# Minibinder designs against RutF

The target is FMN reductase (NADH) RutF, from Pseudomonadota.

Target sequence: MSTSSKLQLKTGSSMPRDNSSSEETLGLNRESFRNAMARLGGAVNVVTTDGPAGRGGFTATAVCSVSDTPPTLLVCLNRSASVYDLVKANGKICVNTLSPGQEDIAAIFGGKTPMTERFAVGTWSESRTGVPVLTNAVINFECSIVHSVEMGTHDVLFCRVLAADVDMTAGGLVYFDRRFHGLAASSPA

Starting binder sequence: MEKKDISDEELDEYMDEMEDLYEEADSVKDEEEREEIKQKAKDIQKDHRDKYPGGNNFTNRWR

A model of the two together, with the target as the first chain:
């Protein structure tokens, strides 16, 4: 026979949590944060992996340089993403920075297309470490994941850059105001 | 193999649930309770990834 007082005691708290949460946000909520971030703008990348756990990839704008000594970038990866286990287990990636005209590739890797079908768009080769490399991207960063940190819904992946191939004639692709924007190259190809 | 394609509505519901759980964990001061909520969220995320091997958001702009 369990005591009913255990169940009733859960109502005895005099410390409301909701007030603390509201004050801590200072009026920010998910919608207002997302609206602000939509105007931050960022280069569009497709991050790819292959290895023991299989082939996959995802679209990302949360890519940032960390250090040039040693050469290091970071990538933020949502733990809800279908590719999460592949990336973490393989431990190696390519960050493919997109050029204008590659918006369809960004949409495919950022949507619900099954992982095995994503690579039907674009032209792919294999890196020295065995990961997919996108042809005609502005940049291909071949990386190994050397550290990760959990932060809210995401992991921050710290990636040692092992190689970087750059097309000096390509323009850029930016995601801003929830749309893709092409940046013209300074010299025609 | 359960479902191969998640509907937009099902994906939205899943993402809302995950966001709510992580927000709840962030609001809780007791460390043990916070870690329990985080572990619940991680368990749901793992099950969802196993159930729907395709499907991903545009990372910084999902929702």
């Amino acid at each position: 026979m369990s005591t009913s007082s255990k169940l009733q005691l859960k109502t005895g708290s005099s410390m409301p949590r909701d007030n603390s949460s509201s004050e801590e946000t200072l009026g920010l909520n998910r919608e207002s944060f997302r609206n602000a971030m939509a105007r931050l703008g960022g280069a569009v990348n497709v991050v790819t992996t292959d290895g023991p756990a299989g082939r996959g990839g995802f679209t990302a704008t949360a890519v940032c340089s960390v250090s040039d000594t040693p050469p290091t970038l970071l990538v933020c990866l949502n733990r809800s993403a279908s590719v999460y286990d592949l990336v973490k287990a393989n431990g190696k990636i390519c960050v493919n920075t997109l050029s204008p005209g590659q918006e369809d590739i960004a949409a495919i890797f950022g949507g619900k297309t099954p992982m095995t079908e994503r690579f039907a768009v674009g032209t792919w080769s294999e890196s020295r470490t065995g990961v997919p490399v996108l042809t005609n991207a502005v940049i291909n960063f071949e990386c190994s994941i050397v550290h990760s940190v959990e932060m809210g819904t995401h992991d921050v992946l710290f990636c040692r850059v092992l190689a970087a191939d750059v097309d000096m004639t390509a323009g850029g692709l930016v995601y801003f105001d929830r749309r893709f924007h092409g940046l013209a190259a300074s010299s025609p190809a | 193999m359960e479902k191969k394609d998640i509907s937009d509505e099902e994906l939205d519901e899943y993402m809302d649930e995950m966001e709510d759980l992580y927000e709840e964990a962030d609001s809780v001061k007791d460390e043990e309770e916070r870690e329990e909520i985080k572990q619940k969220a991680k368990d749901i995320q793992k099950d969802h990834r196993d159930k729907y091997p395709g499907g991903n958001n545009f990372t910084n702009r999902w929702r």

All structures here are computer models, and every effect on binding is predicted from them rather than measured.

## Design 1: R61K

Arg61, in the binder's C-terminal loop, rests against the target's Tyr175. Judge the R61K variant: does predicted binding drop?

No, it holds steady, and the parent sequence stays. Lysine only grazes Tyr175, suggesting that close packing here matters little.

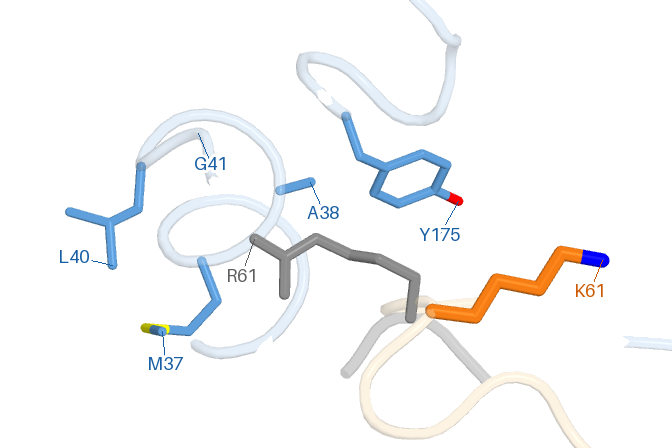
R61K near the target's Met37, Ala38 and Tyr175, with the old side chain gray, the new one orange and target residues blue. These views use one predicted model apiece and draw its polar contacts as dashes; the description keeps to bonds found in a majority of the models.

## Design 2: S7T+M15A+Y22S+Q45R

The binder's Ser7 grazes the target's Lys112, and Met15 packs against target Ser80. Binder Tyr22 and Gln45, on the first and second helices, both touch target Arg79. Are these replacements likely to harm binding?

Yes, likely very harmful. No reliable pose emerges. Lost packing and a new positive charge beside Arg79 are plausible causes, but cannot be separated.

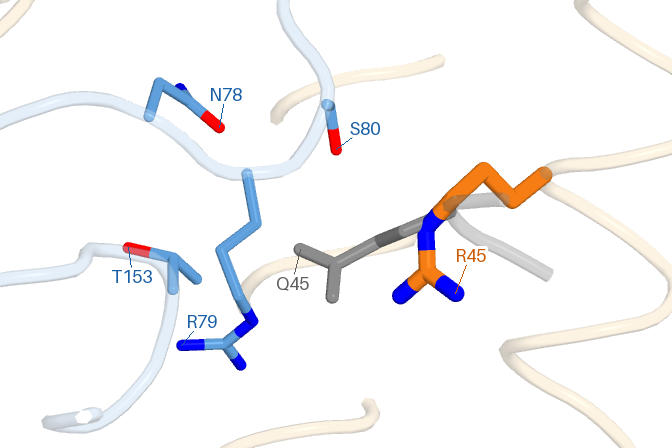
Q45R beside the target's Asn78, Arg79, Ser80 and Thr153.

## Design 3: E19Y

Glu19, on the binder's first helix, forms salt bridges with the target's Arg30 and Arg34. If E19Y were made, would predicted binding suffer?

No, it would improve, and this becomes the parent sequence. Tyrosine lies against Arg30 and the binder shifts. Its Asp16 now pairs with Arg30, and its Lys42 and Gln45 gain contacts with target Arg79, while its Leu11 and Met15 lose their packing. The benefit may come from this repositioning more than from the ring itself.

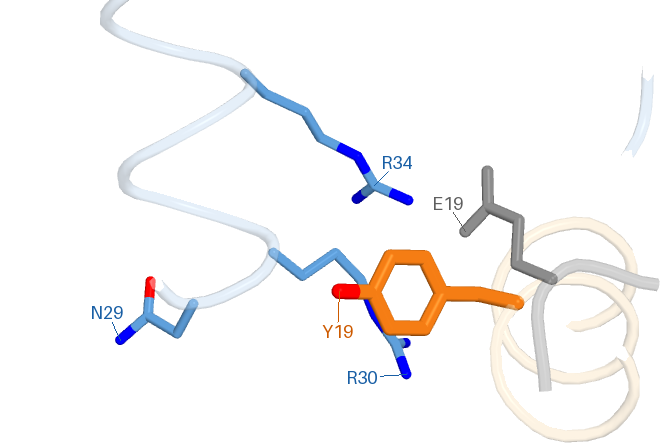
E19Y beside the target's Asn29, Arg30 and Arg34.

## Design 4: V28S

Val28, in a binder loop, has no lasting target contact. True or false: with V28S, predicted binding falls below that of the parent sequence.

False; it is about as good, and the parent sequence stays. Serine is also uninvolved, and a few new contacts along the binder's C-terminal loop bring no clear gain.

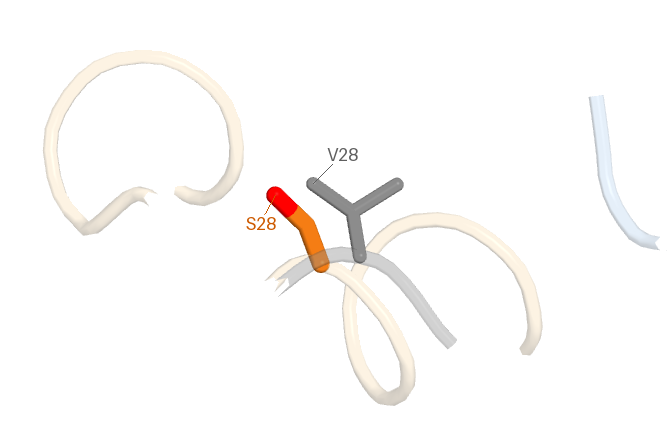
V28S, with no target residue close enough to draw.

## Design 5: Y22R+G55R+N56S+F58Y

The binder's Tyr22 hydrogen-bonds to the target's Arg79 and packs against its Gly152 and Thr153. Binder loop residues Gly55 and Asn56 only brush the target, and Phe58 has no stable contact. Do these replacements render the binder less effective in the model?

Yes, far less effective, with no dependable pose. Arginine at 22 may repel Arg79, though the loop replacements could also contribute.

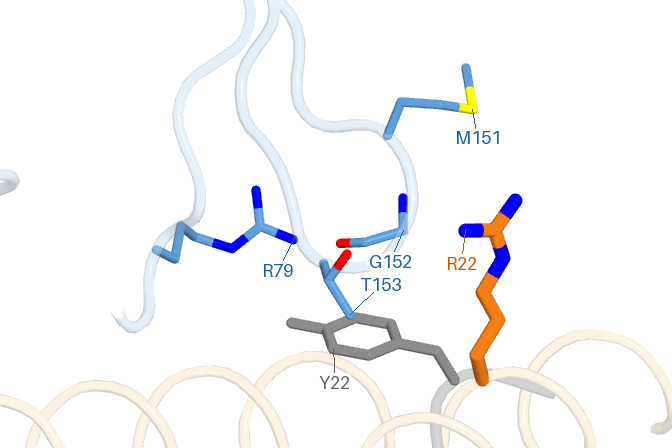
Y22R overlaid on the earlier pose, near the target's Arg79, Gly152 and Thr153.

## Design 6: E2N

Glu2, at the binder's N-terminus, makes no regular target contact. Judge the E2N variant: does predicted binding drop?

No, it holds steady, and the parent sequence is retained. Asparagine makes no contact either, so this charge seems unimportant.

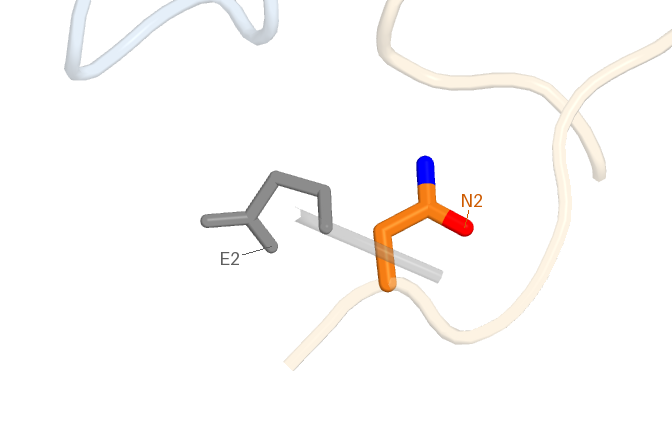
E2N, with the old binder overlaid on the new pose and no target residue near enough to draw.

## Design 7: Y22A+Q45D+F58Q

The binder's Tyr22 and Gln45 both hydrogen-bond to the target's Arg79 and touch its Thr153, while binder Phe58 lacks a stable contact. Is this combination likely to harm binding?

Yes, likely very harmful. The model finds no convincing pose. Aspartate could in principle pair with Arg79, but apparently cannot offset losing the ring and amide together. No single replacement can be blamed.

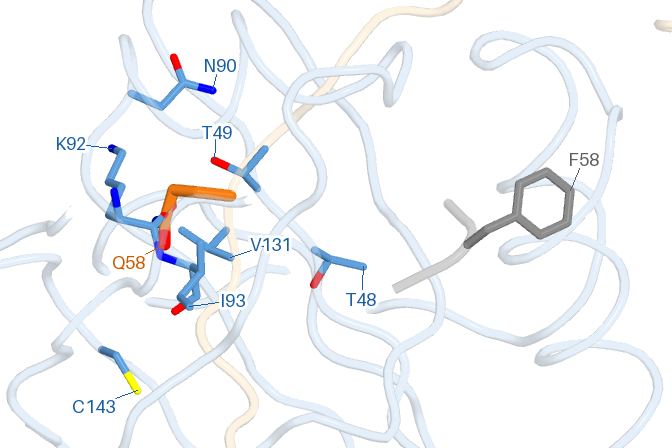
F58Q overlaid on the earlier pose, near the target's Thr48, Asn90, Lys92 and Ile93.

## Design 8: I6V+S27P+K29N

The backbone of binder Ile6 hydrogen-bonds to the target's Lys112. Binder Ser27, ending the first helix, and nearby Lys29 have no lasting contacts. If these replacements were made, would predicted binding suffer?

Yes, it would suffer. Val6 loses the Lys112 bond, and binder Tyr14 loses its hydrogen bond to target Ser80, although binder His48 gains one. Proline may distort the helix end, but its effect is not isolated.

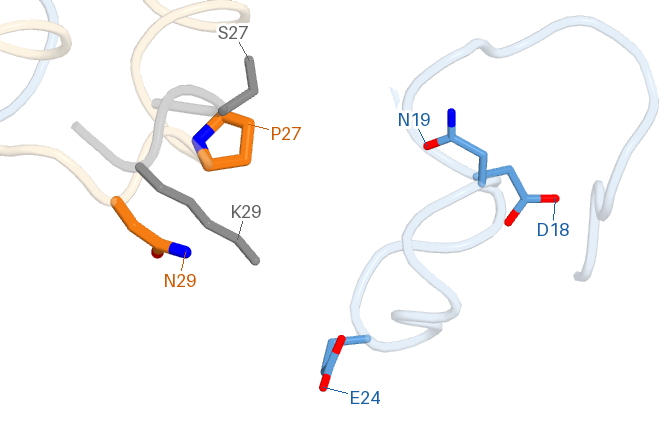
S27P and K29N near the target's Asp18, Asn19 and Glu24.

## Design 9: Y14F+M15Q+Y19E

On the binder's first helix, Tyr14 hydrogen-bonds to the target's Ser80, Met15 has no stable contact, and Tyr19 lies against target Arg30. True or false: with these replacements, predicted binding falls below that of the parent sequence.

False; it is better now, and this becomes the parent sequence. Phe14 still packs against Ser80, Gln15 makes no firm contact, and Glu19 regains its salt bridges with target Arg30 and Arg34. Binder Gln45 and Asn56 also settle against Ser80. Since tyrosine earlier outperformed glutamate at 19, the gain probably depends on the replacements at 14, 15 or both.

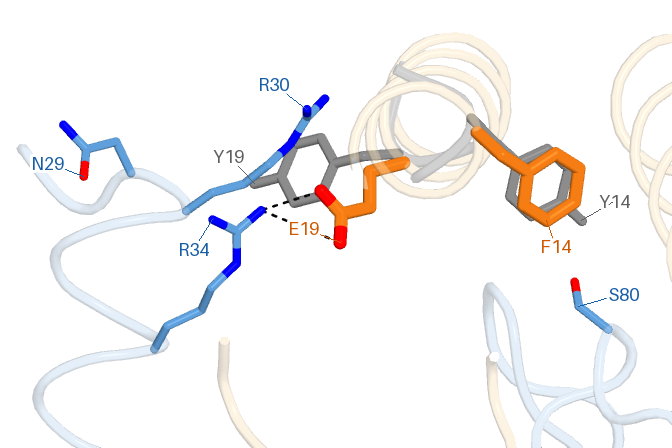
Y19E and Y14F with the target's Arg30, Arg34 and Ser80.

## Design 10: S7Q+L11Q+E19P+R49Y

The binder's Ser7 and Leu11 contribute little contact, while Glu19 pairs with the target's Arg30 and Arg34. Arg49, on the binder's second helix, pairs with target Asp85 and touches Arg79 through Ala81 and Tyr84. Do these replacements render the binder less effective in the model?

Yes, far less effective, and no reliable pose remains. Two sources of salt bridges disappear, and proline may kink the first helix; either could matter.

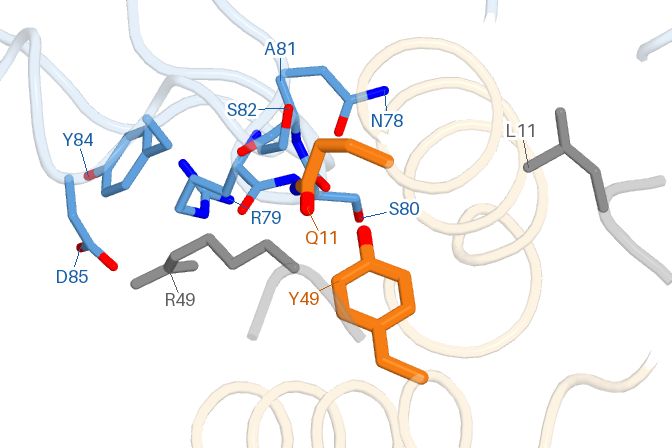
R49Y and L11Q overlaid on the earlier pose, near the target's Arg79, Ser80, Tyr84 and Asp85.

## Design 11: K51E

Lys51, on the binder's second helix, has no lasting target contact. Judge the K51E variant: does predicted binding drop?

No, it holds steady, and the parent sequence stays. Glutamate finds no partner either, which probably explains why the charge reversal is tolerated.

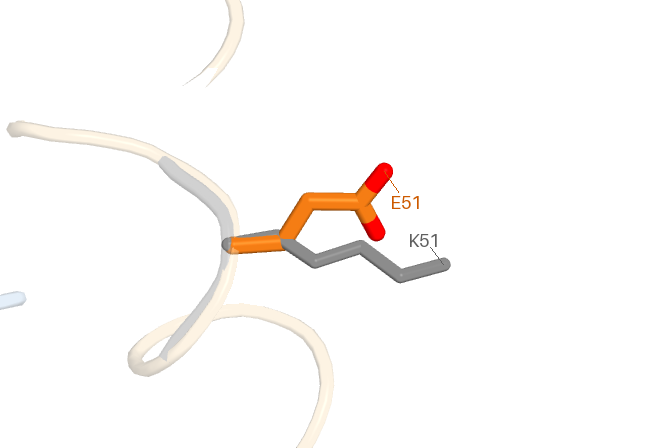
K51E, with no target residue close enough to draw.

## Design 12: E17Y+E23A+D47E+N57S

The binder's Glu17 and Asp47 have no stable contacts, and Glu23 pairs with the target's Arg30. Binder loop residue Asn57 touches target Thr59, Ser82, Gly110 and Gly111. Is this combination likely to harm binding?

No, it is likely beneficial, and becomes the parent sequence. Ser57 keeps the Thr59 and Gly110 contacts and hydrogen-bonds to target Arg118, while the other new residues make no firm contact. Binder Gln15 now bonds to target Asn78, and binder Glu19 trades its Arg30 salt bridge for a bond to target Thr153. Serine may fit the loop better, but the credit cannot be assigned.

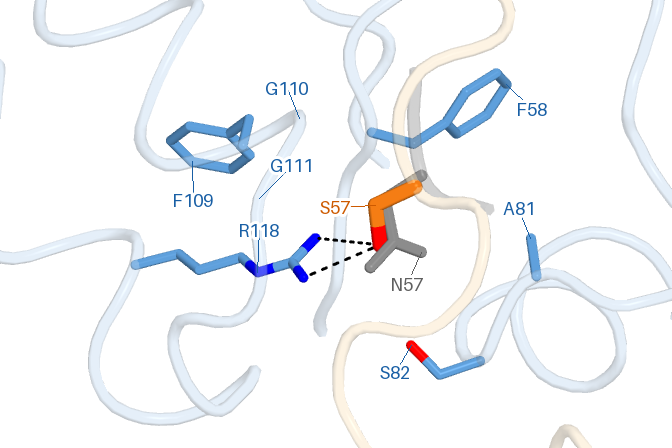
N57S among the target's Ser82, Gly110, Gly111 and Arg118.

## Design 13: Q15M+R49M+R61P

The binder's Gln15 bonds to the target's Asn78, Arg49 pairs with target Asp85, and Arg61 grazes target Arg34. If these replacements were made, would predicted binding suffer?

Yes, it would suffer greatly. The binder shifts: Met15 meets target Ser80, Met49 meets target Ser82, and Pro61 has no stable contact. Binder Tyr22 loses its hydrogen bond to target Arg79. Neither methionine can supply the former polar contacts, a plausible cause.

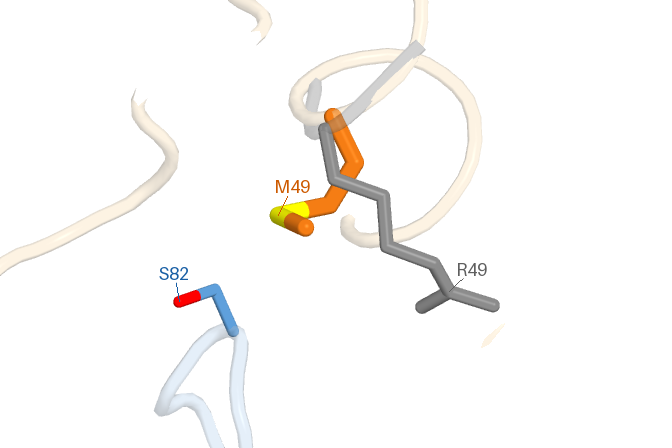
R49M near the target's Ser82, with the old binder overlaid on the new pose.

## Design 14: K29R+K42R+R49T+R61L

The binder's Lys42 and Arg49 pair with the target's Glu150 and Asp85, respectively, while binder Lys29 and Arg61 contribute little. True or false: with these replacements, predicted binding falls below that of the parent sequence.

True, it falls far below. In a shifted pose, Arg42 takes over Asp85, Thr49 just reaches target Ser82, and Leu61 meets target His154. Binder Tyr22 and Gln45 lose their hydrogen bonds to target Arg79. Pairing with Asp85 is apparently not enough without the surrounding contacts.

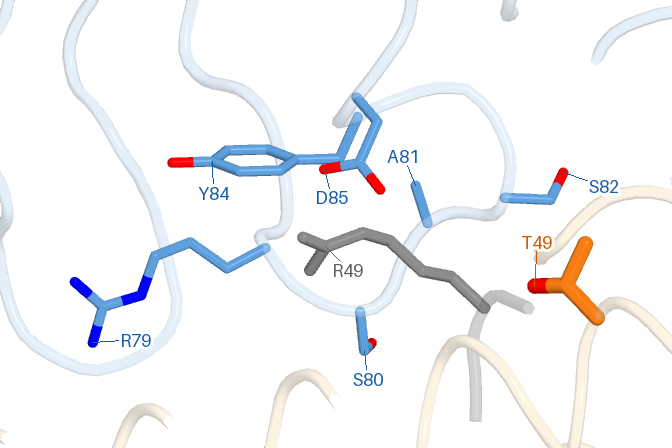
R49T near the target's Arg79, Ser82, Tyr84 and Asp85.

## Design 15: D16N+E19R+Y22M+S57K

The binder's Asp16 pairs with the target's Arg30 and Arg34. Binder Glu19, Tyr22 and Ser57 hydrogen-bond to target Thr153, Arg79 and Arg118, respectively. Do these replacements render the binder less effective in the model?

Yes, far less effective. The binder moves, bringing Arg19 and Met22 toward target Met168 and Thr169, while Asn16 and Lys57 lack stable contacts. Added positive charge probably suits this arginine-rich surface poorly, though the tyrosine is lost too.

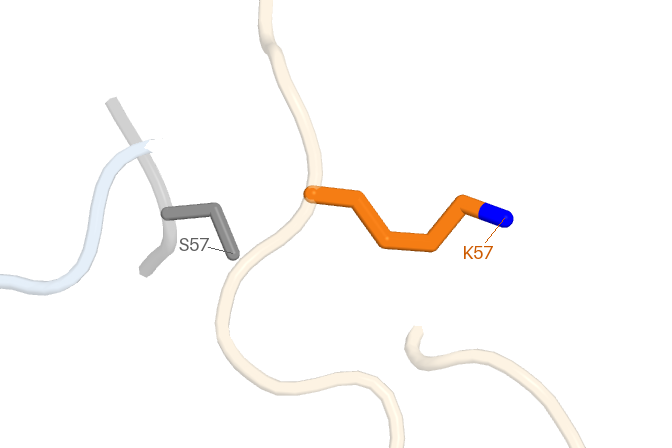
S57K, with the old binder overlaid on the new pose and no target residue near enough to draw.

## Design 16: M18E+Y22T+G55Y+N56V

The binder's Met18 brushes the target's Ser80 and Thr153, and Tyr22 bonds to target Arg79. Binder Gly55 forms a backbone hydrogen bond with target Ser82, and Asn56 rests against Ser80. Judge this variant: does predicted binding drop?

Yes, it drops sharply, leaving no dependable pose. Threonine lacks tyrosine's reach, and the new loop residues may crowd the backbone contacts; the effects cannot be separated.

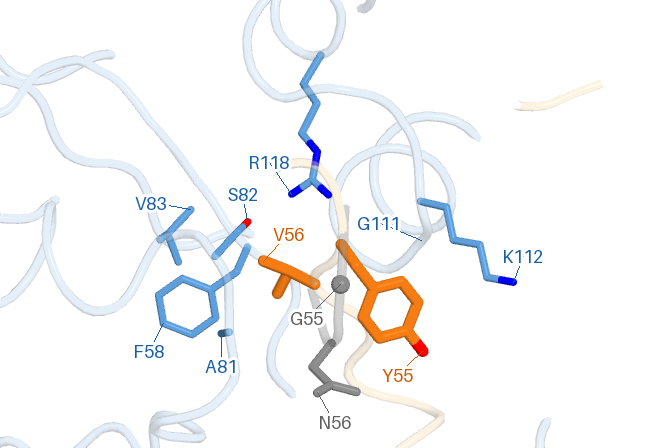
N56V and G55Y near the target's Ala81, Ser82, Gly111 and Lys112.

## What the target wants from a binder

The best design overall is design 12, predicted to bind far better than the start. It carries Y14F+M15Q+E17Y+E23A+D47E+N57S.

Final binder sequence: MEKKDISDEELDEFQDYMEDLYAEADSVKDEEEREEIKQKAKDIQKEHRDKYPGGNSFTNRWR

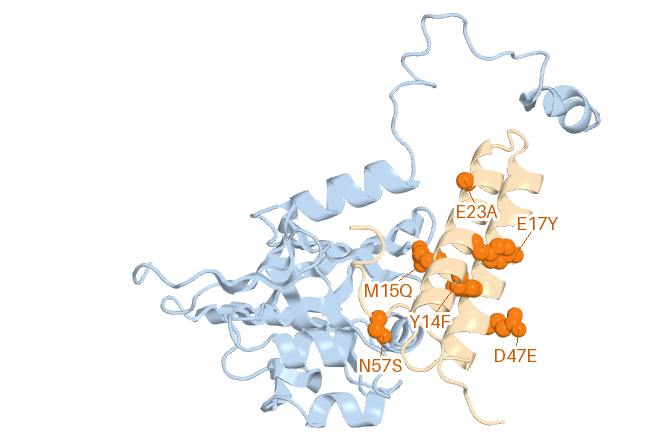
The final complex, with the target pale blue, the binder pale orange and side chains that differ from the start as orange spheres.

The predictions favor keeping the binder's Tyr22, Gln45 and Arg49 around target Arg79. Tyrosine supplies a ring and a hydrogen bond, glutamine a neutral amide, and arginine a long, positive side chain that packs against target Tyr84 and pairs with Asp85. Every design replacing one of these fares far worse, though always alongside other replacements.

The modelled interface also favors complementary charges. Binder Asp16 and Asp20 face the target's Arg30, with Asp16 also reaching Arg34. Binder Asp8 meets target Lys112, while binder Lys42 and Lys46 meet target Glu150 and Asp85. Position 19 accepts glutamate or tyrosine, depending on its neighbors.

In the binder's C-terminal loop, the predictions favor small residues at 55 to 57, where backbone hydrogen bonds reach target Ser82 and Thr59. Binder Phe58 adds an aromatic contact with target Tyr175 and Phe180.

They argue against positive charge facing the target's arginines, proline within the first helix and bulky loop replacements, although these appear only in combinations. Binder positions 2, 28, 51 and 61 tolerate the single replacements tried, with no predicted gain.